# Variants of a minibinder against PucB

The target is the purine catabolism protein PucB from Jannaschia.

Target sequence: MRDLPAILILAAGDSRRMRGGDKLLEPVDGTPLILRAVRAATAASPEVIVALPPNSPRRCWLGDVSARIVEVPERAMSASIRRGVENCRANALMIHLADMPEIEAADLEALAQAWTETDTPILQATTEDGKRGQPVIFARSLFEDLFELEGDMGARPLIARHPVAHHVLPGQRATTDLDTPEDWAEWRRRTGRLS

Starting minibinder sequence: SESEKAKKELKELTEQLLKKADELGKKGPKGDKEGYHKELKAYRKNVWEIIYQMYLKAAANGDQELVKMIDKSRAAILAAIQKLFAALKQ

Co-folded model of the target and the binder:
């Protein structure tokens, strides 16, 4: 069986579409989204890496977590992935977007466990109705390919070219991210999570 | 001790890998950028594997000091290789 992956939290993106706020500092059940994501990751893996911009206000929420922070001055998602790969000690890397509010520790644990039982170079979370989503786990054999990614597509071109196992997560959480105040308002109304 | 043996092994591997990076730099592409690029990628992939095996040894012994030493070696080796890739992009 394979070892557990390290988890890379992508948190270096800006929040321009929030129009004056930081989506990763929005509370979910009283906890900033970024802290919630990092805590879930530390519960699921002994190795957590968080990619942040330099001098980010997000950093102050992470003082007491067991995670390694890497600073990424470039805004392209490929740069964050490269820094995560460069700093990974494990045999596999789960890439998790910090702006996915419905992903919980149990989901990350289930993905990591499913990884130990598969033999494909990639394991990707899906929704209950089969939509391909996030997080995604990559074997170390693909780290060189991850390191060479460019632009803002993330790892999508790599996923398209390799065998991929899928793991179903509950509901639509594998494809649910929040980018605008309208997204947050709709999500809070739909889920009943008013703050 | 097993910890001292692993630390000695790490130092020797680090020296060998840095020497290899230096040799690759002195060699250069010599008109074959694509072949040289493939050689640099193969070397970096080999570095990933070697460093991972050292982490496995540290984990087997619960040796957190060795983990930090491996982190430093990895950073130094990858920085040396990164300079070679940067030079190739010109």
């Amino acid at each position: 069986m394979r070892d557990l992956p390290a988890i890379l939290i992508l948190a270096a993106g800006d929040s321009r579409r929030m129009r004056g706020g930081d989506k990763l500092l929005e509370p979910v059940d009283g906890t900033p989204l970024i802290l919630r994501a990092v805590r879930a990751a530390t519960a699921a893996s002994p190795e957590v890496i968080v990619a942040l911009p330099p001098n980010s206000p997000r950093r102050c929420w992470l003082g007491d977590v067991s995670a390694r922070i890497v600073e990424v001055p470039e805004r392209a998602m490929s740069a964050s992935i490269r820094r995560g790969v460069e700093n990974c000690r494990a045999n596999a890397l789960m890439i998790h977007l910090a702006d996915m509010p419905e992903i919980e520790a149990a989901d990350l644990e289930a993905l990591a466990q499913a990884w130990t039982e598969t033999d494909t170079p990639i394991l990707q979370a899906t929704t209950e109705d089969g939509k391909r989503g996030q997080p995604v786990i990559f074997a170390r054999s693909l780290f060189e390919d991850l390191f060479e990614l460019e632009g803002d597509m993330g790892a999508r071109p790599l996923i398209a070219r390799h065998p991929v196992a899928h793991h179903v997560l509950p509901g639509q959480r594998a494809t649910t991210d929040l980018d605008t105040p309208e997204d947050w308002a709709e999500w809070r109304r739909r889920t009943g999570r008013l703050s | 001790s097993e910890s001292e043996k692993a630390k000695k092994e790490l130092k020797e591997l680090t020296e060998q890998l840095l020497k290899k990076a230096d040799e690759l730099g002195k060699k250069g592409p010599k008109g074959d950028k694509e072949g040289y690029h493939k050689e640099l990628k193969a070397y970096r992939k080999n570095v990933w594997e070697i460093i991972y095996q050292m982490y496995l040894k540290a984990a087997a012994n619960g040796d957190q000091e060795l983990v930090k030493m491996i982190d430093k070696s990895r950073a130094a080796i990858l920085a040396a290789i990164q300079k070679l890739f940067a030079a190739l992009k010109q």

All structures and effects on binding described here are computational predictions, not measurements.

## Design 1: K41->R/L78->F

In the starting binder, K41 on helix 2 rests against target E144 and forms a salt bridge with E148, while L78 on helix 3 touches target E86. With both edits, the modelled interface improves greatly, and this design becomes the parent sequence.

R41 pairs with target E144 and D145 while staying against E148, and F78 reaches target F147 as well as E86. Binder H37 gains a hydrogen bond to target E148, and binder K45 engages E144. Broader charge pairing and aromatic packing may both help, but their contributions cannot be separated here.

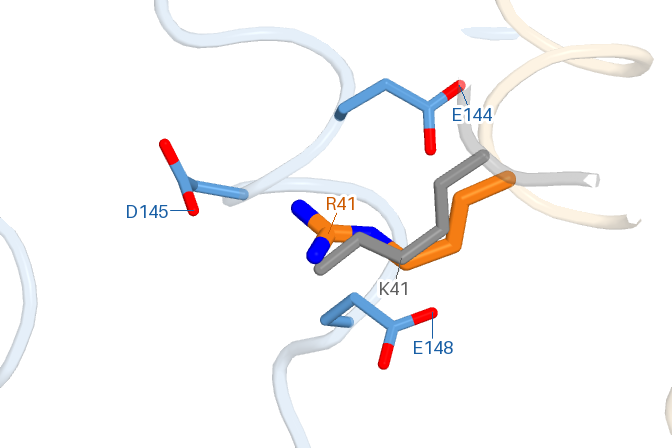
K41->R beside target E144, D145 and E148, with the old side chain in gray, the new one in orange and target residues in blue. In every panel, a dashed line is a polar contact in that particular model; the text counts only contacts that most of the models share.

## Design 2: H37->N

H37, on binder helix 2, hydrogen-bonds to target E148. The asparagine variant is expected to be a much weaker binder than the parent sequence.

The binder can no longer be placed reliably on the target, so its new contacts are unknown. Asparagine can donate hydrogen bonds, but it may be too short to preserve this one.

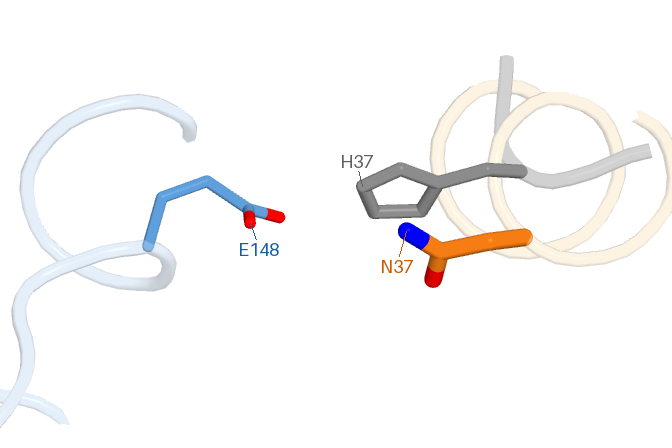
H37->N with target E148.

## Design 3: L13->K/N61->L

Neither L13 on binder helix 1 nor N61 on helix 2 makes a lasting contact with the target. The double edit is predicted to diminish binding and is not kept.

The new residues also stay clear of the target, yet binder W48 loses its hydrogen bond to the target V85 backbone, and binder Y52 leaves target R89. Contacts at the edited sites do not explain the result; an indirect effect on the binder's fold is possible.

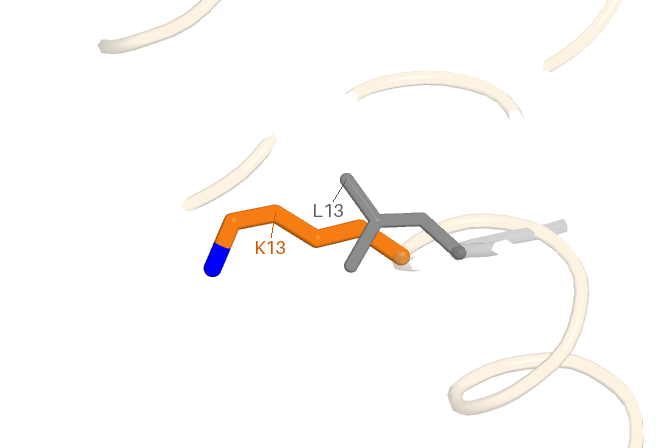
L13->K, with no target residue near enough to draw.

## Design 4: F78->D

The ring of binder F78 lies against target E86 and F147. With aspartate in its place, the modelled interface deteriorates sharply.

No dependable binding arrangement emerges. The edit probably both removes nonpolar packing and brings a negative charge close to the carboxylate of target E86.

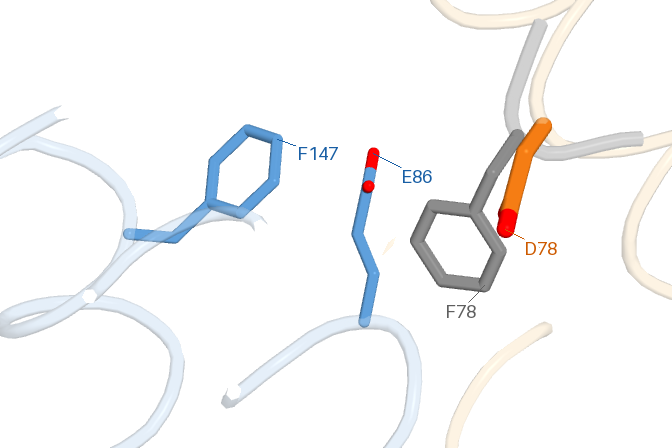
F78->D with target E86 and F147.

## Design 5: R41->N/Y52->Q

Binder R41 forms salt bridges with target E144 and D145, and Y52, further along helix 2, covers target R89, A90, N91 and R140. This design is far inferior to the parent sequence by the score.

Its position on the target is uncertain. Loss of the positive charge, the aromatic surface or both could be responsible.

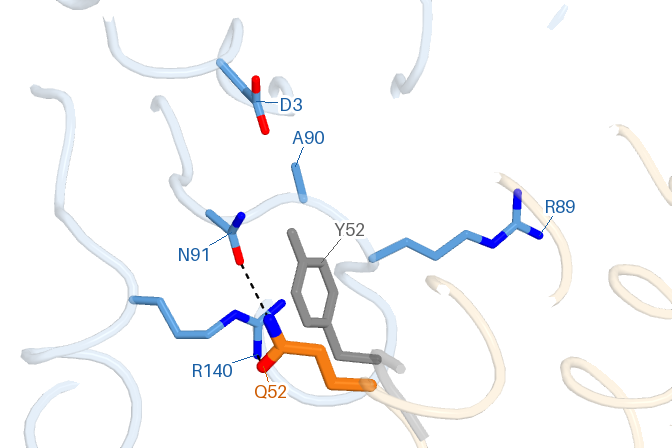
Y52->Q with target D3, R89, A90, N91 and R140.

## Design 6: R74->K

R74, on binder helix 3, touches and hydrogen-bonds to target N87, close to the like charges of target R68 and R89. Lysine here is predicted to diminish binding, so arginine stays.

K74 bonds instead to the backbone of target E86 and C88. Elsewhere, binder R41 loses its salt bridge with target E144, and binder W48 its bond to V85. Since the charge is unchanged, arginine's reach and hydrogen-bonding geometry seem to matter.

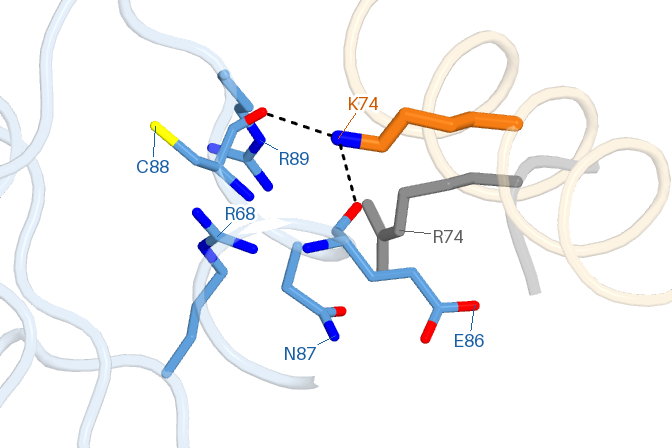
R74->K among target R68, E86, N87, C88 and R89.

## Design 7: Q82->R

Q82, on binder helix 3, has no persistent partner on the target. Arginine is predicted to boost binding substantially, and the edit joins K41->R/L78->F in the parent sequence.

R82 forms a salt bridge with target E86 and lies along target R83. The added ion pair and packing apparently outweigh any repulsion between the two arginines.

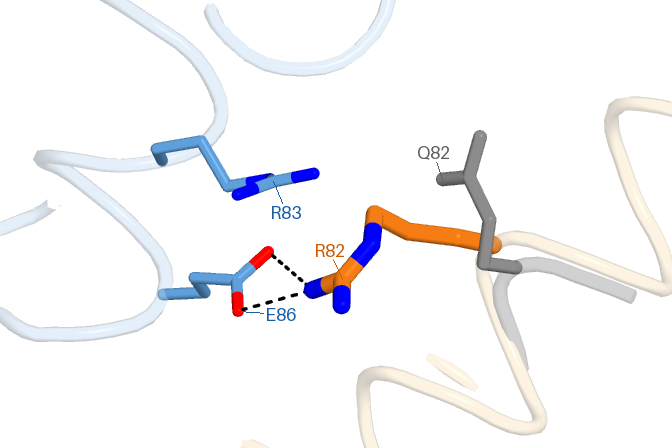
Q82->R with target R83 and E86.

## Design 8: V67->A/F78->E

On binder helix 3, V67 only grazes target R89, whereas F78 sits against target E86 and F147. The variant is expected to be a far weaker binder than the parent sequence.

The complex is too uncertain for contacts to be assigned. An acid near target E86 is a plausible cause, as with F78->D, although V67->A may contribute.

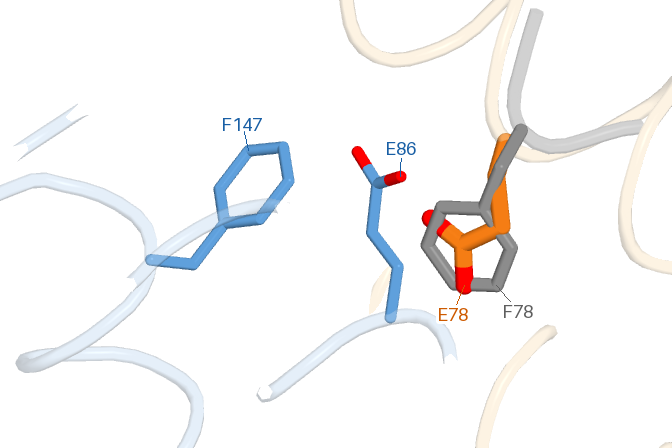
F78->E with target E86 and F147.

## Design 9: F78->I

This edit exchanges binder F78, which spans target E86 and F147, for a branched aliphatic residue. The modelled interface deteriorates markedly, and phenylalanine is retained.

I78 still touches E86 but misses F147. Binder W48 also shifts toward target E86, giving up R140, F143 and its bond to V85. Hydrophobicity alone appears insufficient: like the original leucine, isoleucine lacks the ring that reaches F147.

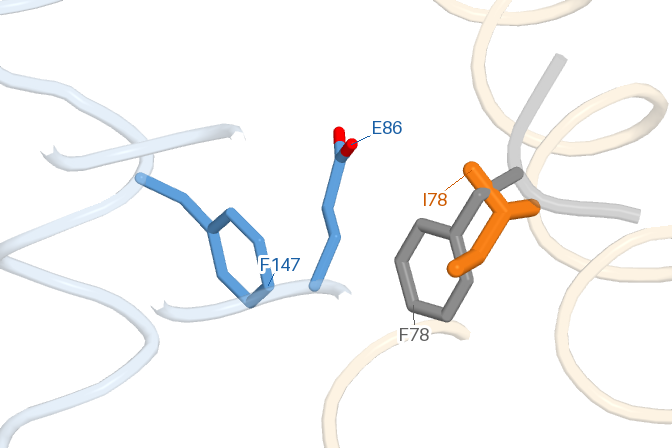
F78->I with target E86 and F147.

## Design 10: R44->K

R44, on binder helix 2, forms salt bridges with target E144 and E148 and leans on F147. The lysine variant is inferior by the score and is set aside.

K44 keeps the packing and the E148 salt bridge, but trades the ion pair with E144 for a hydrogen bond to that residue's backbone. Arginine's broad guanidinium group is probably better suited to engaging both carboxylates at once.

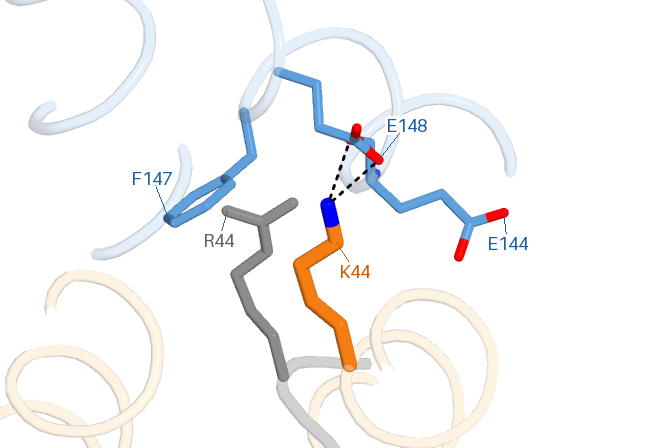
R44->K with target E144, F147 and E148.

## Design 11: W48->R

W48, on binder helix 2, hydrogen-bonds to the backbone of target V85 and contacts C88, R140, F143 and F147. With arginine, the design is expected to be a weaker binder.

R48 pairs with target E144 and touches F147, but sits near the positive charge of target R140. Binder H37, R44 and K45 each lose a contact with target E144 or E148. Repulsion and the disturbance of these neighbors may cost more than the new salt bridge provides.

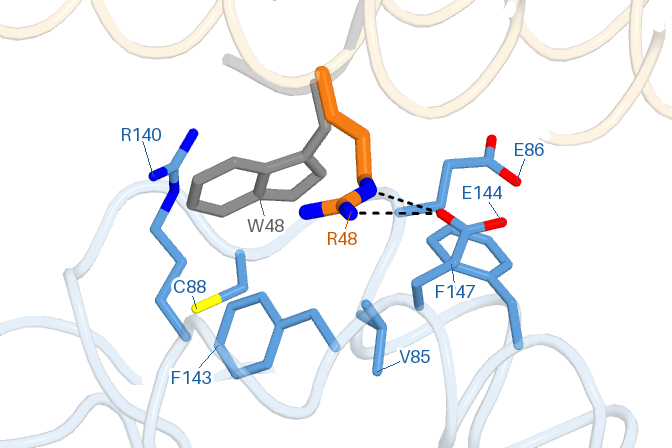
W48->R among target V85, C88, R140, F143, E144 and F147.

## Design 12: Y52->S

Binder Y52 lies across target R89, A90, N91 and R140. Serine is predicted to diminish binding severely.

S52 makes only a glancing contact with target C88, and a new hydrogen bond from binder Y55 to target R89 does not compensate. A small hydroxyl side chain presumably cannot cover the surface that the ring does, which also fits the design containing Y52->Q.

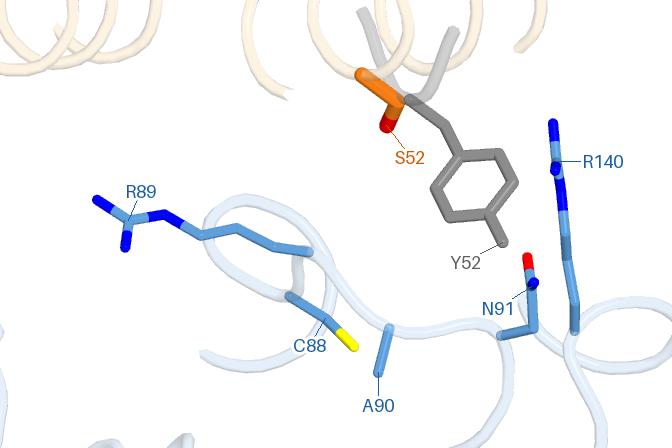
Y52->S with target C88, R89, A90, N91 and R140.

## Design 13: W48->V

Valine replaces binder W48, whose indole bonds to the target V85 backbone and touches C88, R140, F143 and F147. The modelled interface improves, and this design becomes the parent sequence.

V48 touches only target R140, while binder R41 gains packing against E144. Binder K45 loses its contacts with target E144, and binder K89 its salt bridge with target E150. The contacts do not readily explain the gain; perhaps a compact side chain lets the surrounding helix settle more comfortably.

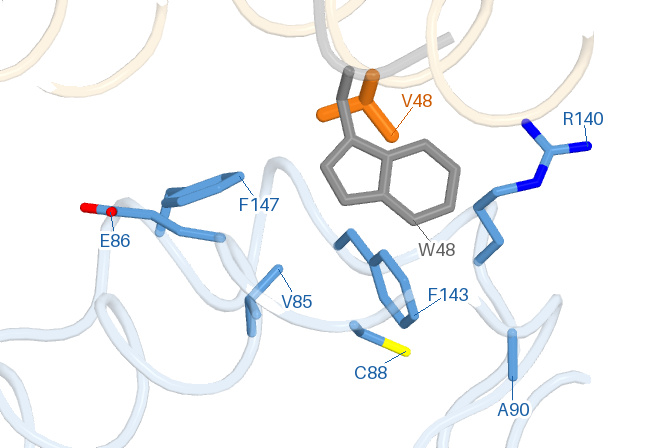
W48->V among target V85, C88, R140, F143 and F147.

## Design 14: V48->L/E49->I

Binder V48 touches target R140, and its neighbor E49 forms a salt bridge with the same arginine. Predicted binding is essentially unchanged, and the parent sequence is kept.

L48 reaches target F143, E144 and F147 and makes a backbone hydrogen bond with R140, whereas I49 has no stable target contact. Extra packing may offset the lost salt bridge, but neither edit is tested alone.

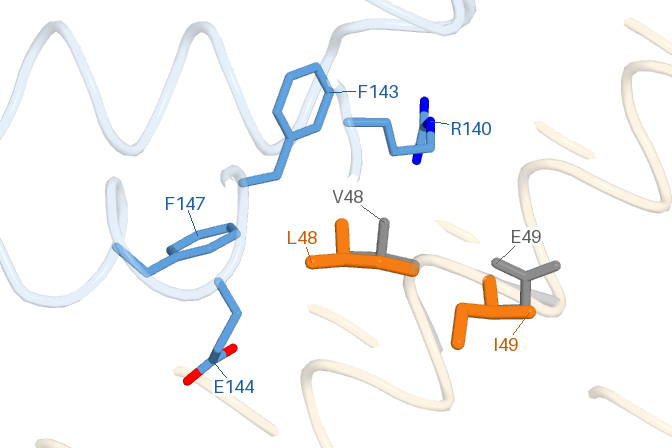
V48->L/E49->I with target R140, F143, E144 and F147.

## Design 15: Y55->L/V67->I

Y55 on binder helix 2 and V67 on helix 3 both rest against target R89. By the score, the double variant is far inferior to the parent sequence.

L55 maintains contact with R89, but I67 scarcely meets it. Binder V48 also parts from target R140, and binder Y52 from A90. The fit around R89 seems sensitive to side-chain shape, though either edit could be responsible.

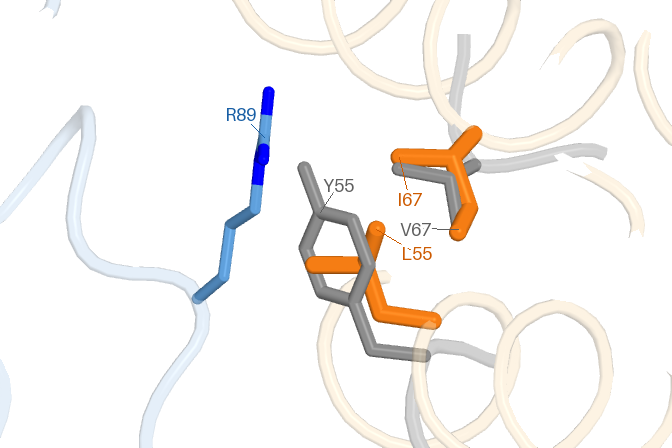
Y55->L/V67->I with target R89.

## Design 16: V48->F

An aromatic ring replaces binder V48, which contacts target R140. The result is expected to be a much weaker binder, so valine remains.

F48 lies against target V85, E86 and F147, while binder R41 loses its hold on target E144 and binder Y52 leaves A90. As with tryptophan and arginine, a large side chain here may make its own contacts at the expense of the overall fit.

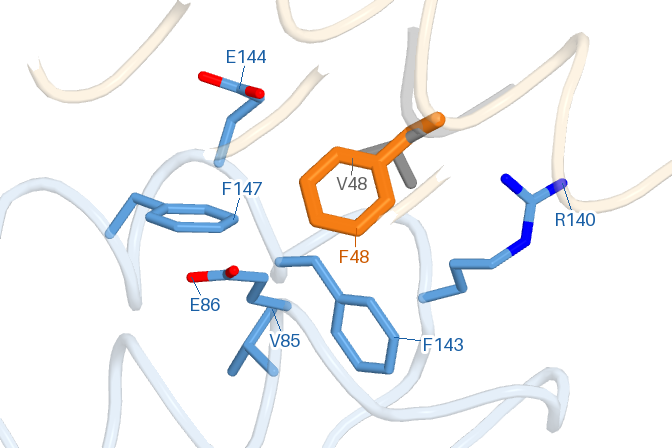
V48->F among target V85, E86, R140, F143, E144 and F147.

## Design 17: R44->W

Binder R44 pairs with target E144 and E148 and touches F147. On substitution with tryptophan, the modelled interface deteriorates greatly.

W44 contacts target V85, F143, E144 and F147, and binder I81 and F85 now meet F147 too. However, the salt bridges of position 44 disappear, as does that between binder R41 and target E144. Added nonpolar contact appears to be a poor substitute for charge pairing at this acidic patch.

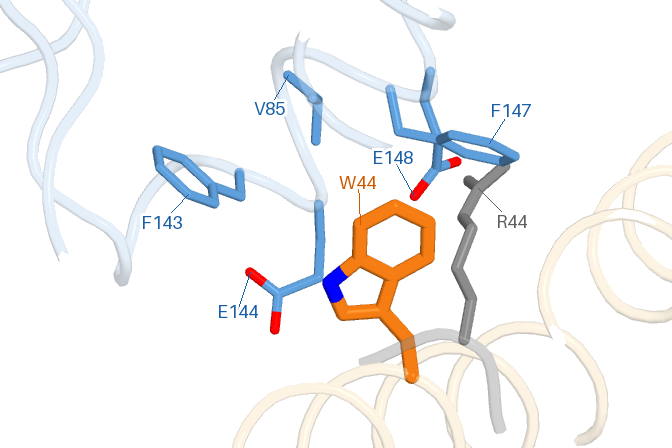
R44->W with target V85, F143, E144, F147 and E148.

## Design 18: R82->G/F85->H

On binder helix 3, R82 pairs with target E86 and lies along R83, while F85 brushes target E148. Together, the edits are predicted to diminish binding strongly and are not carried forward.

G82 has no lasting target contact, and H85 remains marginal at E148. Given the effect of Q82->R, losing the arginine is the likelier cause, and glycine may also loosen the helix. A contribution from F85->H cannot be excluded.

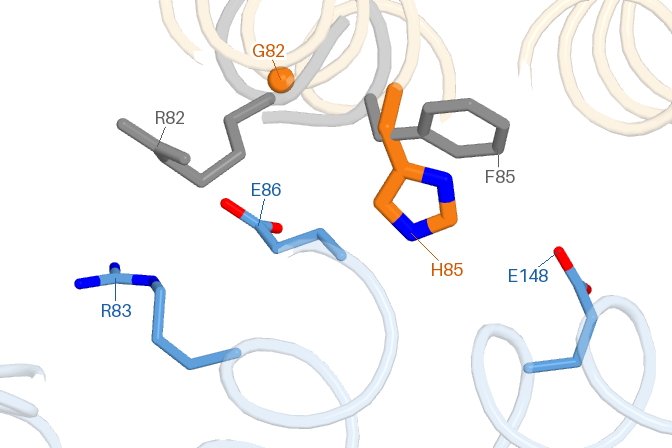
R82->G/F85->H with target R83, E86 and E148.

## K41->R/W48->V/L78->F/Q82->R and the target's preferences

Design 13 is the best of the series. Its interface is modelled with confidence, and it is expected to be a far stronger binder than the starting sequence.

Final sequence: SESEKAKKELKELTEQLLKKADELGKKGPKGDKEGYHKELRAYRKNVVEIIYQMYLKAAANGDQELVKMIDKSRAAIFAAIRKLFAALKQ

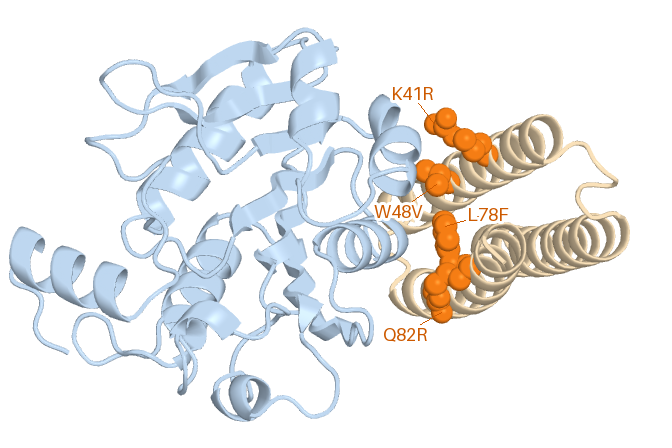
The final complex, with the target in pale blue, the binder in pale orange and side chains that differ from the start as orange spheres.

On binder helix 2, the predictions favor arginines at 41 and 44 facing the acidic target patch of E144, D145 and E148, supported by histidine at 37. They prefer compact valine at 48 and tyrosine at 52 against target R140, which also pairs with binder E49. Leucine at 48 is tolerated, at least alongside E49->I.

On helix 3, they favor phenylalanine at 78 to span target E86 and F147, arginine at 82 to pair with E86, and arginine at 74 to hydrogen-bond with N87. Target R89 is held by binder Y55 and V67 and by a salt bridge from D71, a position not varied here.

The predictions argue against acidic or aliphatic residues at 78, bulky residues at 48, shorter polar residues at 37 or 52, tryptophan at 44, and reshaping 55 and 67 together. Even lysine falls short of arginine at 44 and 74, suggesting that this surface selects for side-chain geometry as well as charge.